# An antibody Fv against a bacterial cysteine-rich CPCC domain-containing protein

Target sequence: MIRRILQWLGIRKEFGWYQPEDPTPREQCPCCDYISLAERNRYLICPICFWEDEGQDLHAPDEYSGPNHMSLREGRENFLAFGACSRDMLEHVLLPEDRGDYRYIKRSLDSQCEDEKNR

Starting Fv: VH: EVQLVQSGAEVKKPGSSVKVSCKASGGSFSDSRISWVRQAPGQGLEWMGVIVVYDGVTNYAQKFQGRVTITADESTSTAYMELSSLRSEDTAVYYCARTHLGSPFWALDYWGQGTLVTVSS VL: NFMLTQPHSVSESPGKTVTISCTRSSGRIGSLVAQWYQQRPGSAPTTVIYENNKRPSGVPDRFSGSIDSSSNSASLTISGLKTEDEADYYCQSLDFTTVVLVFGGGTKLTVL

Computed backbone of the complex, before any changes:
């Protein structure tokens, strides 16, 4: 709506948006477990913990993530310890009081390991 | 350091396509994101899209979705931008620009020299 | 996504200081992280400030950047103006949730 109004008023600048079909968060961030990403594997950045999603998930938590300079296991530990994927990102994440519109569904790396052991 | 050298100027007819190349030297091409940014005469910079070279993931600005294709060839350290269904308003200088994959804020640190594409009948 | 608004032009005398503003439209989440590019006539842009206030190697320390969270804006400050600083200046930021690079409209700096 805003964009259409601006174009109607003769404002020619296009807003340079990446356009997933639906930008609403519906995918779970592998680092913080909040439903905060519109899509997986698109290098979207989680606003909750600031993890850049190159596609890693809990099945391979020790693989190095180039964009994040750490493994997913490290990022998850960091989020639990101080609220971001790394200390350098702390000033950029949403404050806890601003997270109310995001669902949180806790997962555990230990649960993944236990499931594999039951085979 | 890193250098980005682009292909030469092109003159195109409306309705055709153009493919601009961007050859990188220095640094690690696989650790790069290559963005394409255009500038119409007398106008500002307009981001078109990006490719993450490592795995080929692309993101495009909505304005160009469906008309632009960005690719990369690691064997030649070259990124490409193809824009189809050209119109006269696509006349612009097209730049490639790099971000290192580890840059969390996607700052463009190296720019190509630009490629003028003129669309006229 | 958001817009970045810059003044269309600014001017100042050699040896003086100029500040170019870049204001992000309201309603966006996350902190503002700004980059600044200089484009001389007929040339490709070059990066003069990244990550709010960092200078690439070779950029003189008379170029500085800052953020004002209360006004949701970034500023490029150039002190000791030289005639060679006459150029267009663009701010840019990343929309973190869509990974879209957003440019400001550009500011023409004239050194008189």
């Amino acid at each position: 709506m805003i964009r259409r109004i601006l174009q109607w008023l003769g404002i020619r600048k296009e807003f340079g948006w990446y356009q997933p079909e639906d930008p609403t968060p519906r995918e779970q961030c592998p680092c913080c477990d909040y439903i905060s990403l519109a899509e997986r594997n698109r290098y979207l950045i989680c606003p909750i913990c600031f993890w850049e999603d190159e596609g890693q998930d809990l099945h391979a938590p020790d693989e190095y993530s180039g964009p994040n300079h750490m493994s997913l296991r490290e990022g998850r530990e960091n989020f639990l310890a101080f609220g971001a994927c790394s200390r350098d990102m702390l000033e950029h994440v949403l404050l806890p009081e601003d997270r109310g519109d995001y669902r949180y569904i806790k997962r555990s790396l230990d649960s993944q390991c236990e499931d594999e052991k039951n085979r | 350091e890193v250098q980005l050298v682009q292909s030469g100027a092109e003159v195109k007819k409306p309705g055709s396509s153009v493919k601009v190349s961007c050859k990188a030297s220095g640094g690690s091409f696989s650790d790069s994101r290559i963005s394409w940014v255009r500038q119409a005469p007398g106008q500002g910079l307009e981001w078109m899209g990006v490719i993450v070279v490592y795995d080929g993931v692309t993101n495009y600005a909505q304005k160009f979705q469906g008309r632009v294709t960005i690719t990369a060839d690691e064997s030649t350290s070259t990124a490409y931008m193809e824009l189809s269904s050209l119109r006269s308003e696509d006349t612009a200088v097209y730049y490639c620009a790099r971000t290192h994959l580890g840059s969390p804020f996607w700052a463009l640190d190296y720019w190509g020299q630009g490629t003028l594409v003129t669309v006229s009948s | 996504n958001f817009m970045l608004t810059q003044p269309h032009s600014v001017s100042e005398s050699p040896g003086k200081t100029v500040t170019i503003s870049c204001t992000r439209s309201s309603g966006r989440i996350g902190s503002l992280v700004a980059q600044w590019y200089q484009q001389r006539p007929g040339s490709a842009p070059t990066t003069v400030i990244y990550e709010n206030n960092k200078r690439p190697s070779g950029v003189p320390d008379r170029f500085s950047g800052s953020i004002d969270s209360s006004s949701n804006s970034a500023s490029l400050t150039i002190s000791g103006l030289k005639t060679e600083d006459e150029a267009d200046y663009y701010c840019q930021s990343l929309d973190f949730t869509t990974v879209v690079l957003v440019f400001g409209g550009g500011t023409k700096l004239t050194v008189l």

The site centers on the target's strand residues Y43, L44, I45, F50 and E52, a largely hydrophobic group with an acidic member. Loops contribute R42, P47 and H69, and helices add P20, P67, M89 and H92. Binder residues are prefixed VH or VL, and unprefixed residues belong to the target. Numbering is sequential along each chain and follows no antibody scheme.

All structures and outcomes here are computed predictions, and none comes from an experiment. Each step is compared with the reference, the best design up to that point.

## The strands and their acidic residue

In step 1, VL F96→I is predicted to improve binding. Both residues, in CDR-L3, form a backbone-to-backbone hydrogen bond with I45 and rest against I45 and F50. Isoleucine also reaches P47 as the pose shifts, which suggests that a compact, branched side chain fits this patch better than a flat ring. The replacement is kept.

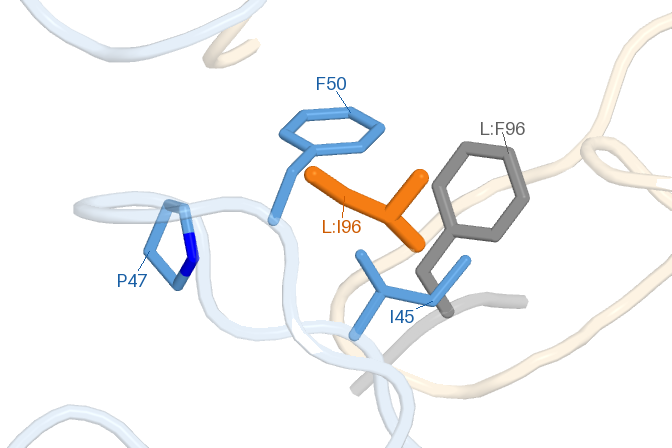
VL F96→I beside I45, P47 and F50, with the old side chain in gray, the new one in orange and target residues in blue. Only one of the repeated predictions is pictured each time, with dashes for its possible hydrogen bonds; the text counts only contacts that most of the models share.

Step 2, VH R33→K, is predicted to stabilize the complex greatly, and it joins the reference. This CDR-H1 position forms a salt bridge with E52 before and after. Lysine's smaller charged group may be easier to accommodate, but the contacts alone do not explain so large a gain.

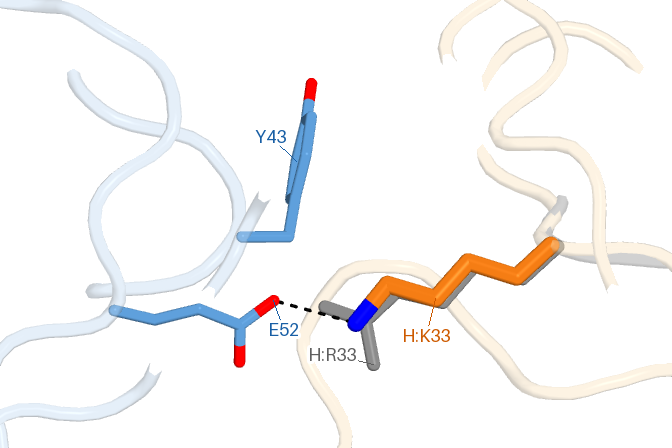
VH R33→K near Y43 and E52, with the old binder superimposed on the new pose.

With VL V99→W in step 3, the prediction is severely impaired binding. The CDR-L3 valine lies against L44, whereas the tryptophan variant cannot be placed reliably on the target. The indole is probably too bulky for this spot, and valine stays.

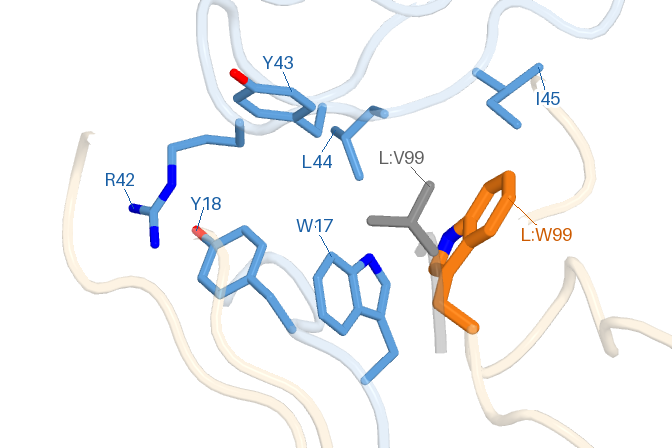
VL V99→W among W17, Y18, R42, Y43, L44 and I45.

## Around CDR-H3 and CDR-L3

Step 4 makes VH G102→P, which is predicted to destabilize the complex sharply. Glycine in CDR-H3 makes a backbone hydrogen bond to H69, while proline, with its constrained ring and no amide hydrogen, holds no lasting contact. The pose shifts: VH V50, VH V52 and VH V57 meet W17, but VH V57 and VH T58 lose their contacts with R42, and VH L101 leaves P67. Glycine is retained.

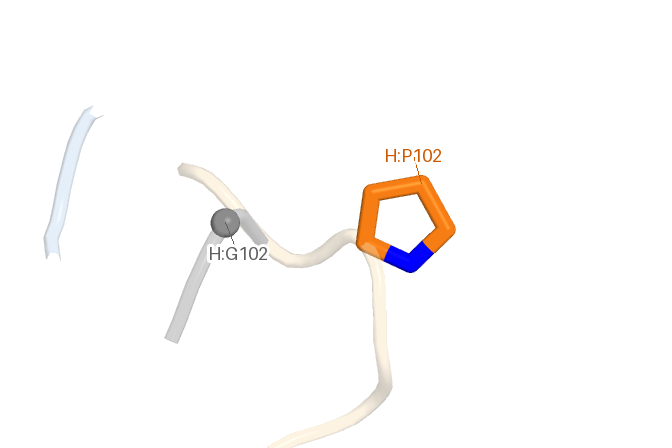
VH G102→P, with the old binder superimposed on the new pose and no target residue near enough to draw.

VH S103→Y, step 5, is predicted to impair binding heavily and is set aside. Serine and tyrosine both merely graze E52, so the contacts leave the loss unexplained. The large ring may disturb the shape of CDR-H3.

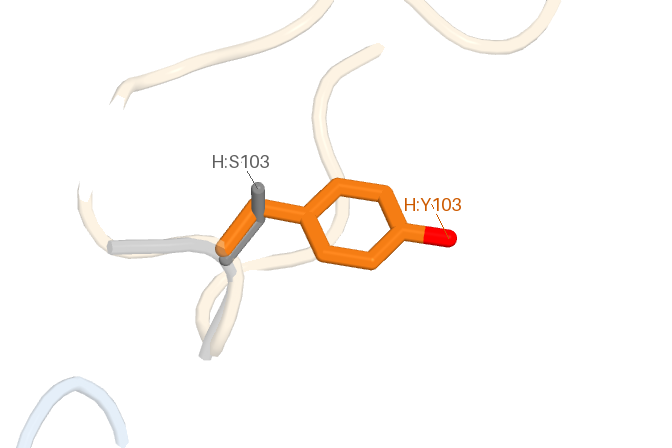
VH S103→Y, with no target residue within drawing range.

In step 6, VH G102→D is predicted to destabilize the complex. Aspartate lies against H69 and hydrogen-bonds to it, but glycine's backbone bond is gone. The new interactions apparently do not compensate, so the reference stands.

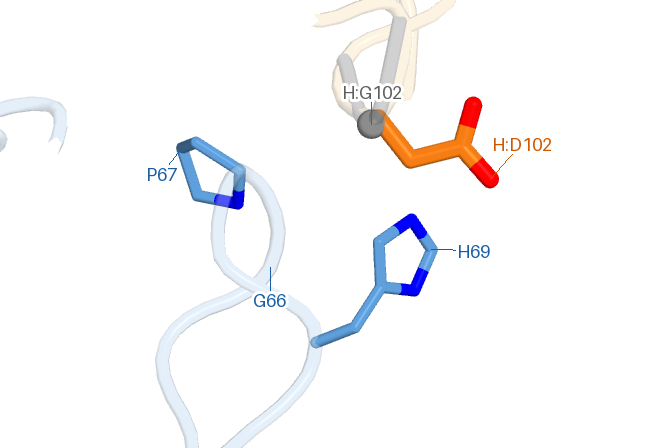
VH G102→D next to G66, P67 and H69.

For step 7, VL I96→M, the model predicts impaired binding. Methionine preserves the backbone pairing with I45 and the packing against I45 and F50, but misses P47, as phenylalanine does. Isoleucine stays, and its contact with P47 is a plausible reason for its advantage over both.

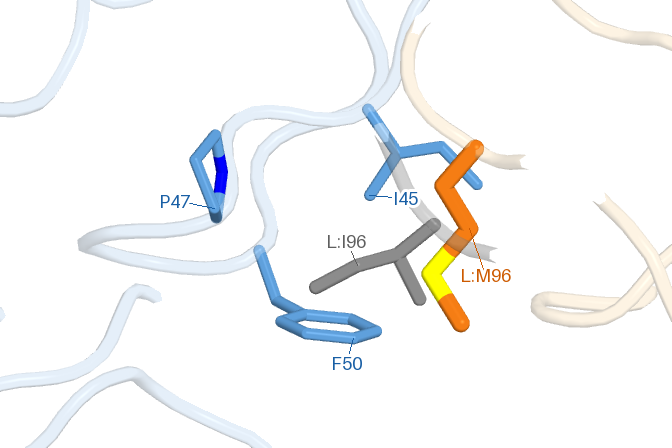
VL I96→M with I45, P47 and F50.

Step 8, VH L101→S, is predicted to destabilize the complex severely and is dropped. Leucine covers P67, whereas the serine variant finds no dependable pose. A proline ring offers a nonpolar surface, which a short, polar side chain is probably unable to cover.

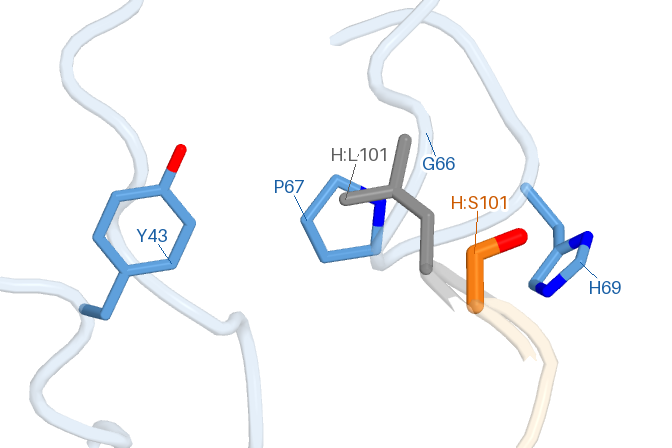
VH L101→S near Y43, G66, P67 and H69.

The replacement in step 9, VH F105→N, is predicted to impair binding greatly. Phenylalanine nestles among F50, M89 and H92, and with asparagine the binding geometry becomes uncertain. These rings and the methionine appear to call for a broad nonpolar partner, so phenylalanine remains.

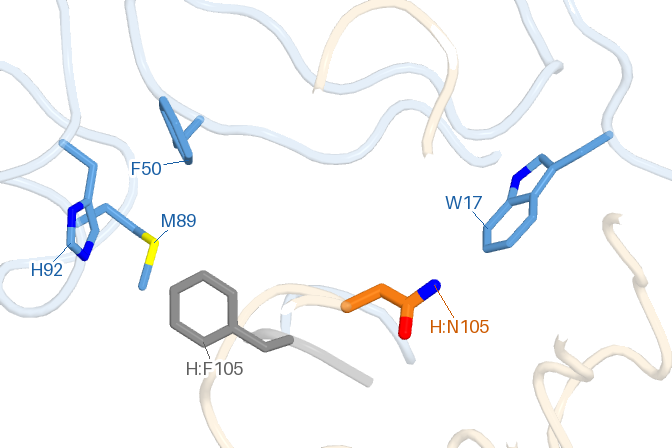
VH F105→N amid W17, F50, M89 and H92.

Step 10 combines VH N59→Y, VH G102→Y and VH W106→E, which together are predicted to destabilize the complex strongly. In the reference, VH N59 brushes R42, VH G102 bonds to H69, and VH W106 lies against Y43 and E52 while hydrogen-bonding to the latter. The variant has no trustworthy pose and is not kept. Placing glutamate near E52 could cause repulsion, but the loss cannot be assigned to any one replacement.

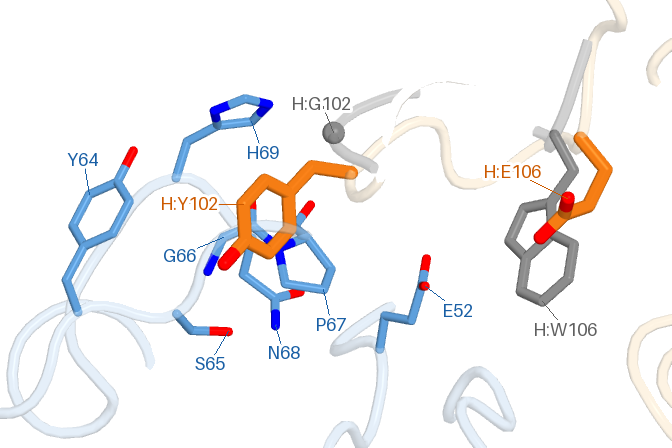
VH W106→E and VH G102→Y near E52 and the stretch from Y64 to H69, with the variant overlaid on the earlier design's pose.

In step 11, VL V99→D is predicted to impair binding drastically. Valine's contact with L44 gives way to a salt bridge with R103 in a different pose, and the reference is unchanged. Taken with the tryptophan result, this suggests that the position needs both modest size and nonpolar character.

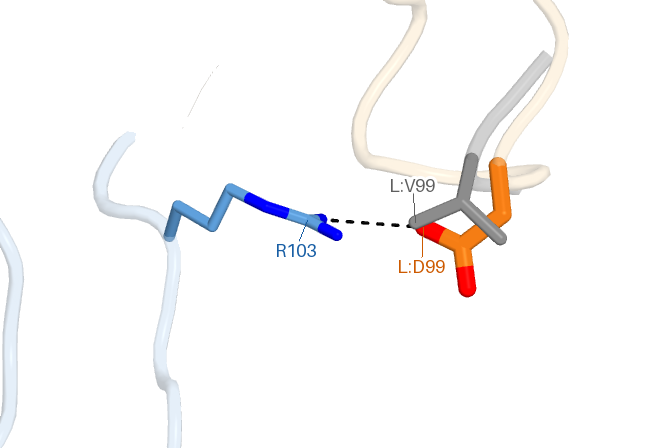
VL V99→D and R103, with the old binder superimposed on the new pose.

VH F105→R, in step 12, brings a large predicted destabilization and is not carried forward. Arginine still touches M89 and hydrogen-bonds to N68, but gives up F50 and H92. In the shifted pose, VH N59 meets W17, and VL S31 and VL V33 settle against H92. Meanwhile VH V57 loses R42, and VH W106 loses its packing with Y43 and its hydrogen bond to E52. Like asparagine, arginine seems too polar to stand in for the ring.

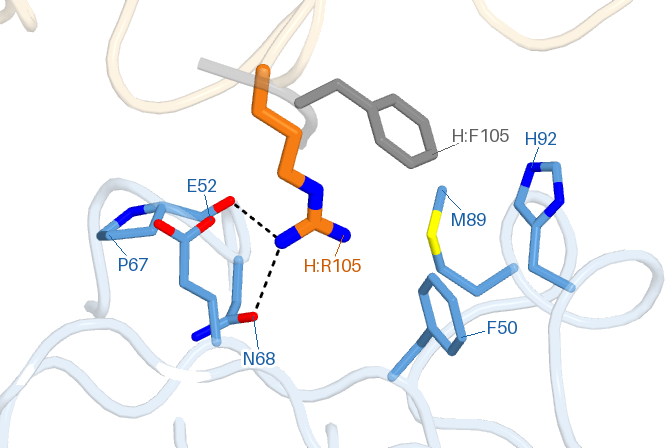
VH F105→R surrounded by F50, E52, P67, N68, M89 and H92.

## CDR-H2 beside R42

Step 13, VH N59→D, is predicted to impair binding and is set aside. Asparagine only skims R42, while aspartate forms a salt bridge with it. The ion pair may not repay the cost of drawing charged groups out of water.

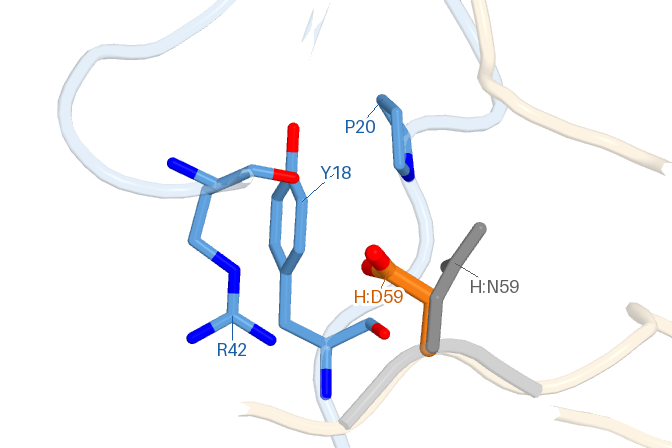
VH N59→D alongside Y18, P20 and R42.

Step 14 combines VH Y54→V, VH N59→T and VL P56→H, which together are predicted to stabilize the complex. VH T59 trades the faint contact with R42 for packing against P20. VH V54 keeps tyrosine's light touch on Y43 but not on E54, and VL position 56, in CDR-L2, has no persistent target contact in either form. Threonine's methyl group could suit the proline ring, though its contribution is not isolated. All three replacements enter the reference.

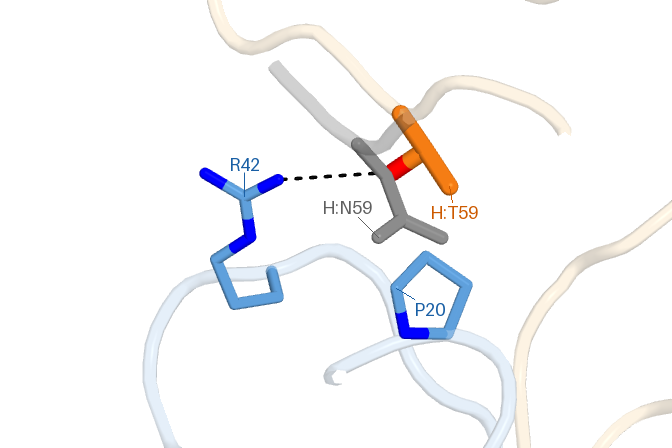
VH N59→T with P20 and R42.

## The heavy-chain loops at H69 and Y43

In step 15, VH G102→V is predicted to destabilize the complex. Valine makes only glancing contact with G66, P67 and H69, and lacks the backbone hydrogen bond to H69. Proline and aspartate lose that bond too, so it may depend on a loop conformation that glycine adopts most easily. Glycine stays.

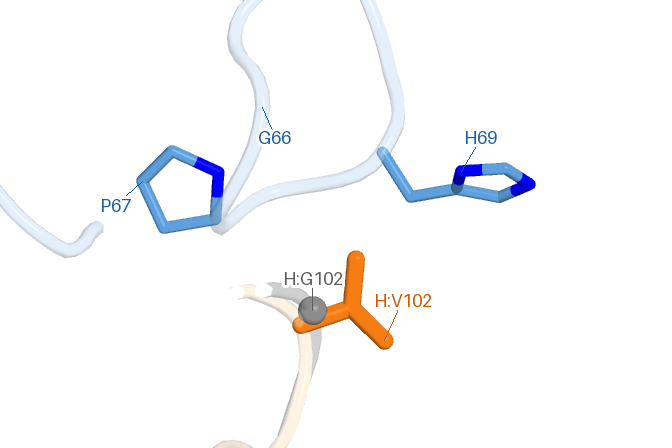
VH G102→V beside G66, P67 and H69.

For VH W106→Y, step 16, the prediction is impaired binding. Tryptophan presses against Y43 and E52 and hydrogen-bonds to E52, whereas tyrosine scarcely reaches either. The backbone bonds from VH G102 to H69 and from VL I96 to I45 also disappear. The larger indole, which is retained, may help seat both CDR3 loops.

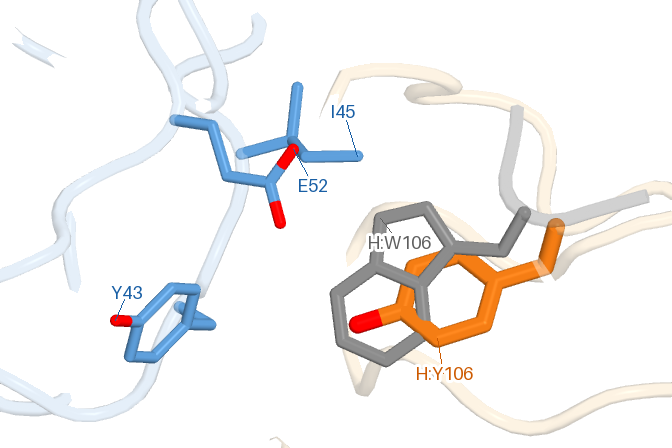
VH W106→Y near Y43, I45 and E52.

Step 17, VH V54→I, is predicted to leave binding essentially unchanged. Either side chain just brushes Y43, so the extra carbon seems to find nothing more to cover. The reference keeps valine.

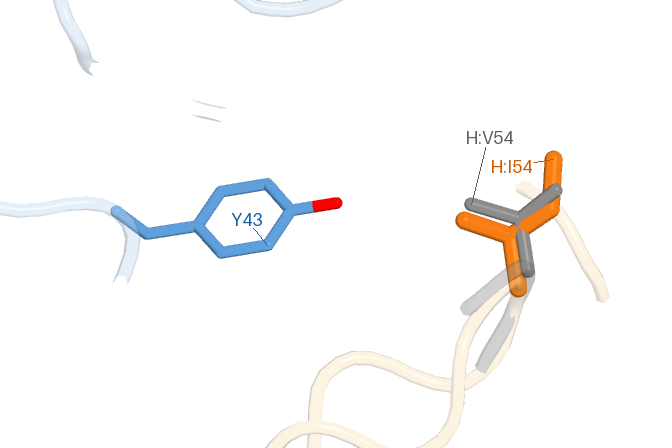
VH V54→I next to Y43.

## The interface as a whole

The best design in the series is that of step 14, carrying VH R33→K, VH Y54→V, VH N59→T, VL P56→H and VL F96→I. It is predicted to bind far better than the starting Fv, and its interface is modelled with confidence.

Final Fv: VH: EVQLVQSGAEVKKPGSSVKVSCKASGGSFSDSKISWVRQAPGQGLEWMGVIVVVDGVTTYAQKFQGRVTITADESTSTAYMELSSLRSEDTAVYYCARTHLGSPFWALDYWGQGTLVTVSS VL: NFMLTQPHSVSESPGKTVTISCTRSSGRIGSLVAQWYQQRPGSAPTTVIYENNKRHSGVPDRFSGSIDSSSNSASLTISGLKTEDEADYYCQSLDITTVVLVFGGGTKLTVL

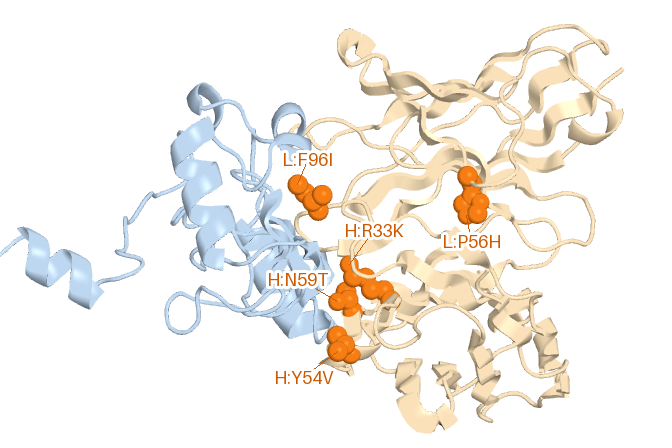
The whole final complex, with the target in pale blue, the binder in pale orange and side chains that differ from the start as orange spheres.

The predictions favor nonpolar side chains matched in size to their partners: isoleucine at VL 96 against I45, P47 and F50, valine at VL 99 against L44, and leucine at VH 101 over P67. They favor phenylalanine at VH 105 among F50, M89 and H92, and tryptophan at VH 106 across Y43 and E52. Lysine is preferred to arginine at VH 33 as the partner of E52, and glycine at VH 102 preserves the backbone bond to H69. VH 54 accepts valine or isoleucine, while threonine at VH 59 has support only as part of a combination.

The predictions disfavor bulky rings at VL 99 and VH 103, a smaller ring at VH 106, any tested substitute for VH G102, and polar or charged groups at the hydrophobic contacts. A new salt bridge or hydrogen bond is not enough to improve predicted binding at this site, where close nonpolar fit and intact backbone bonds appear to matter more.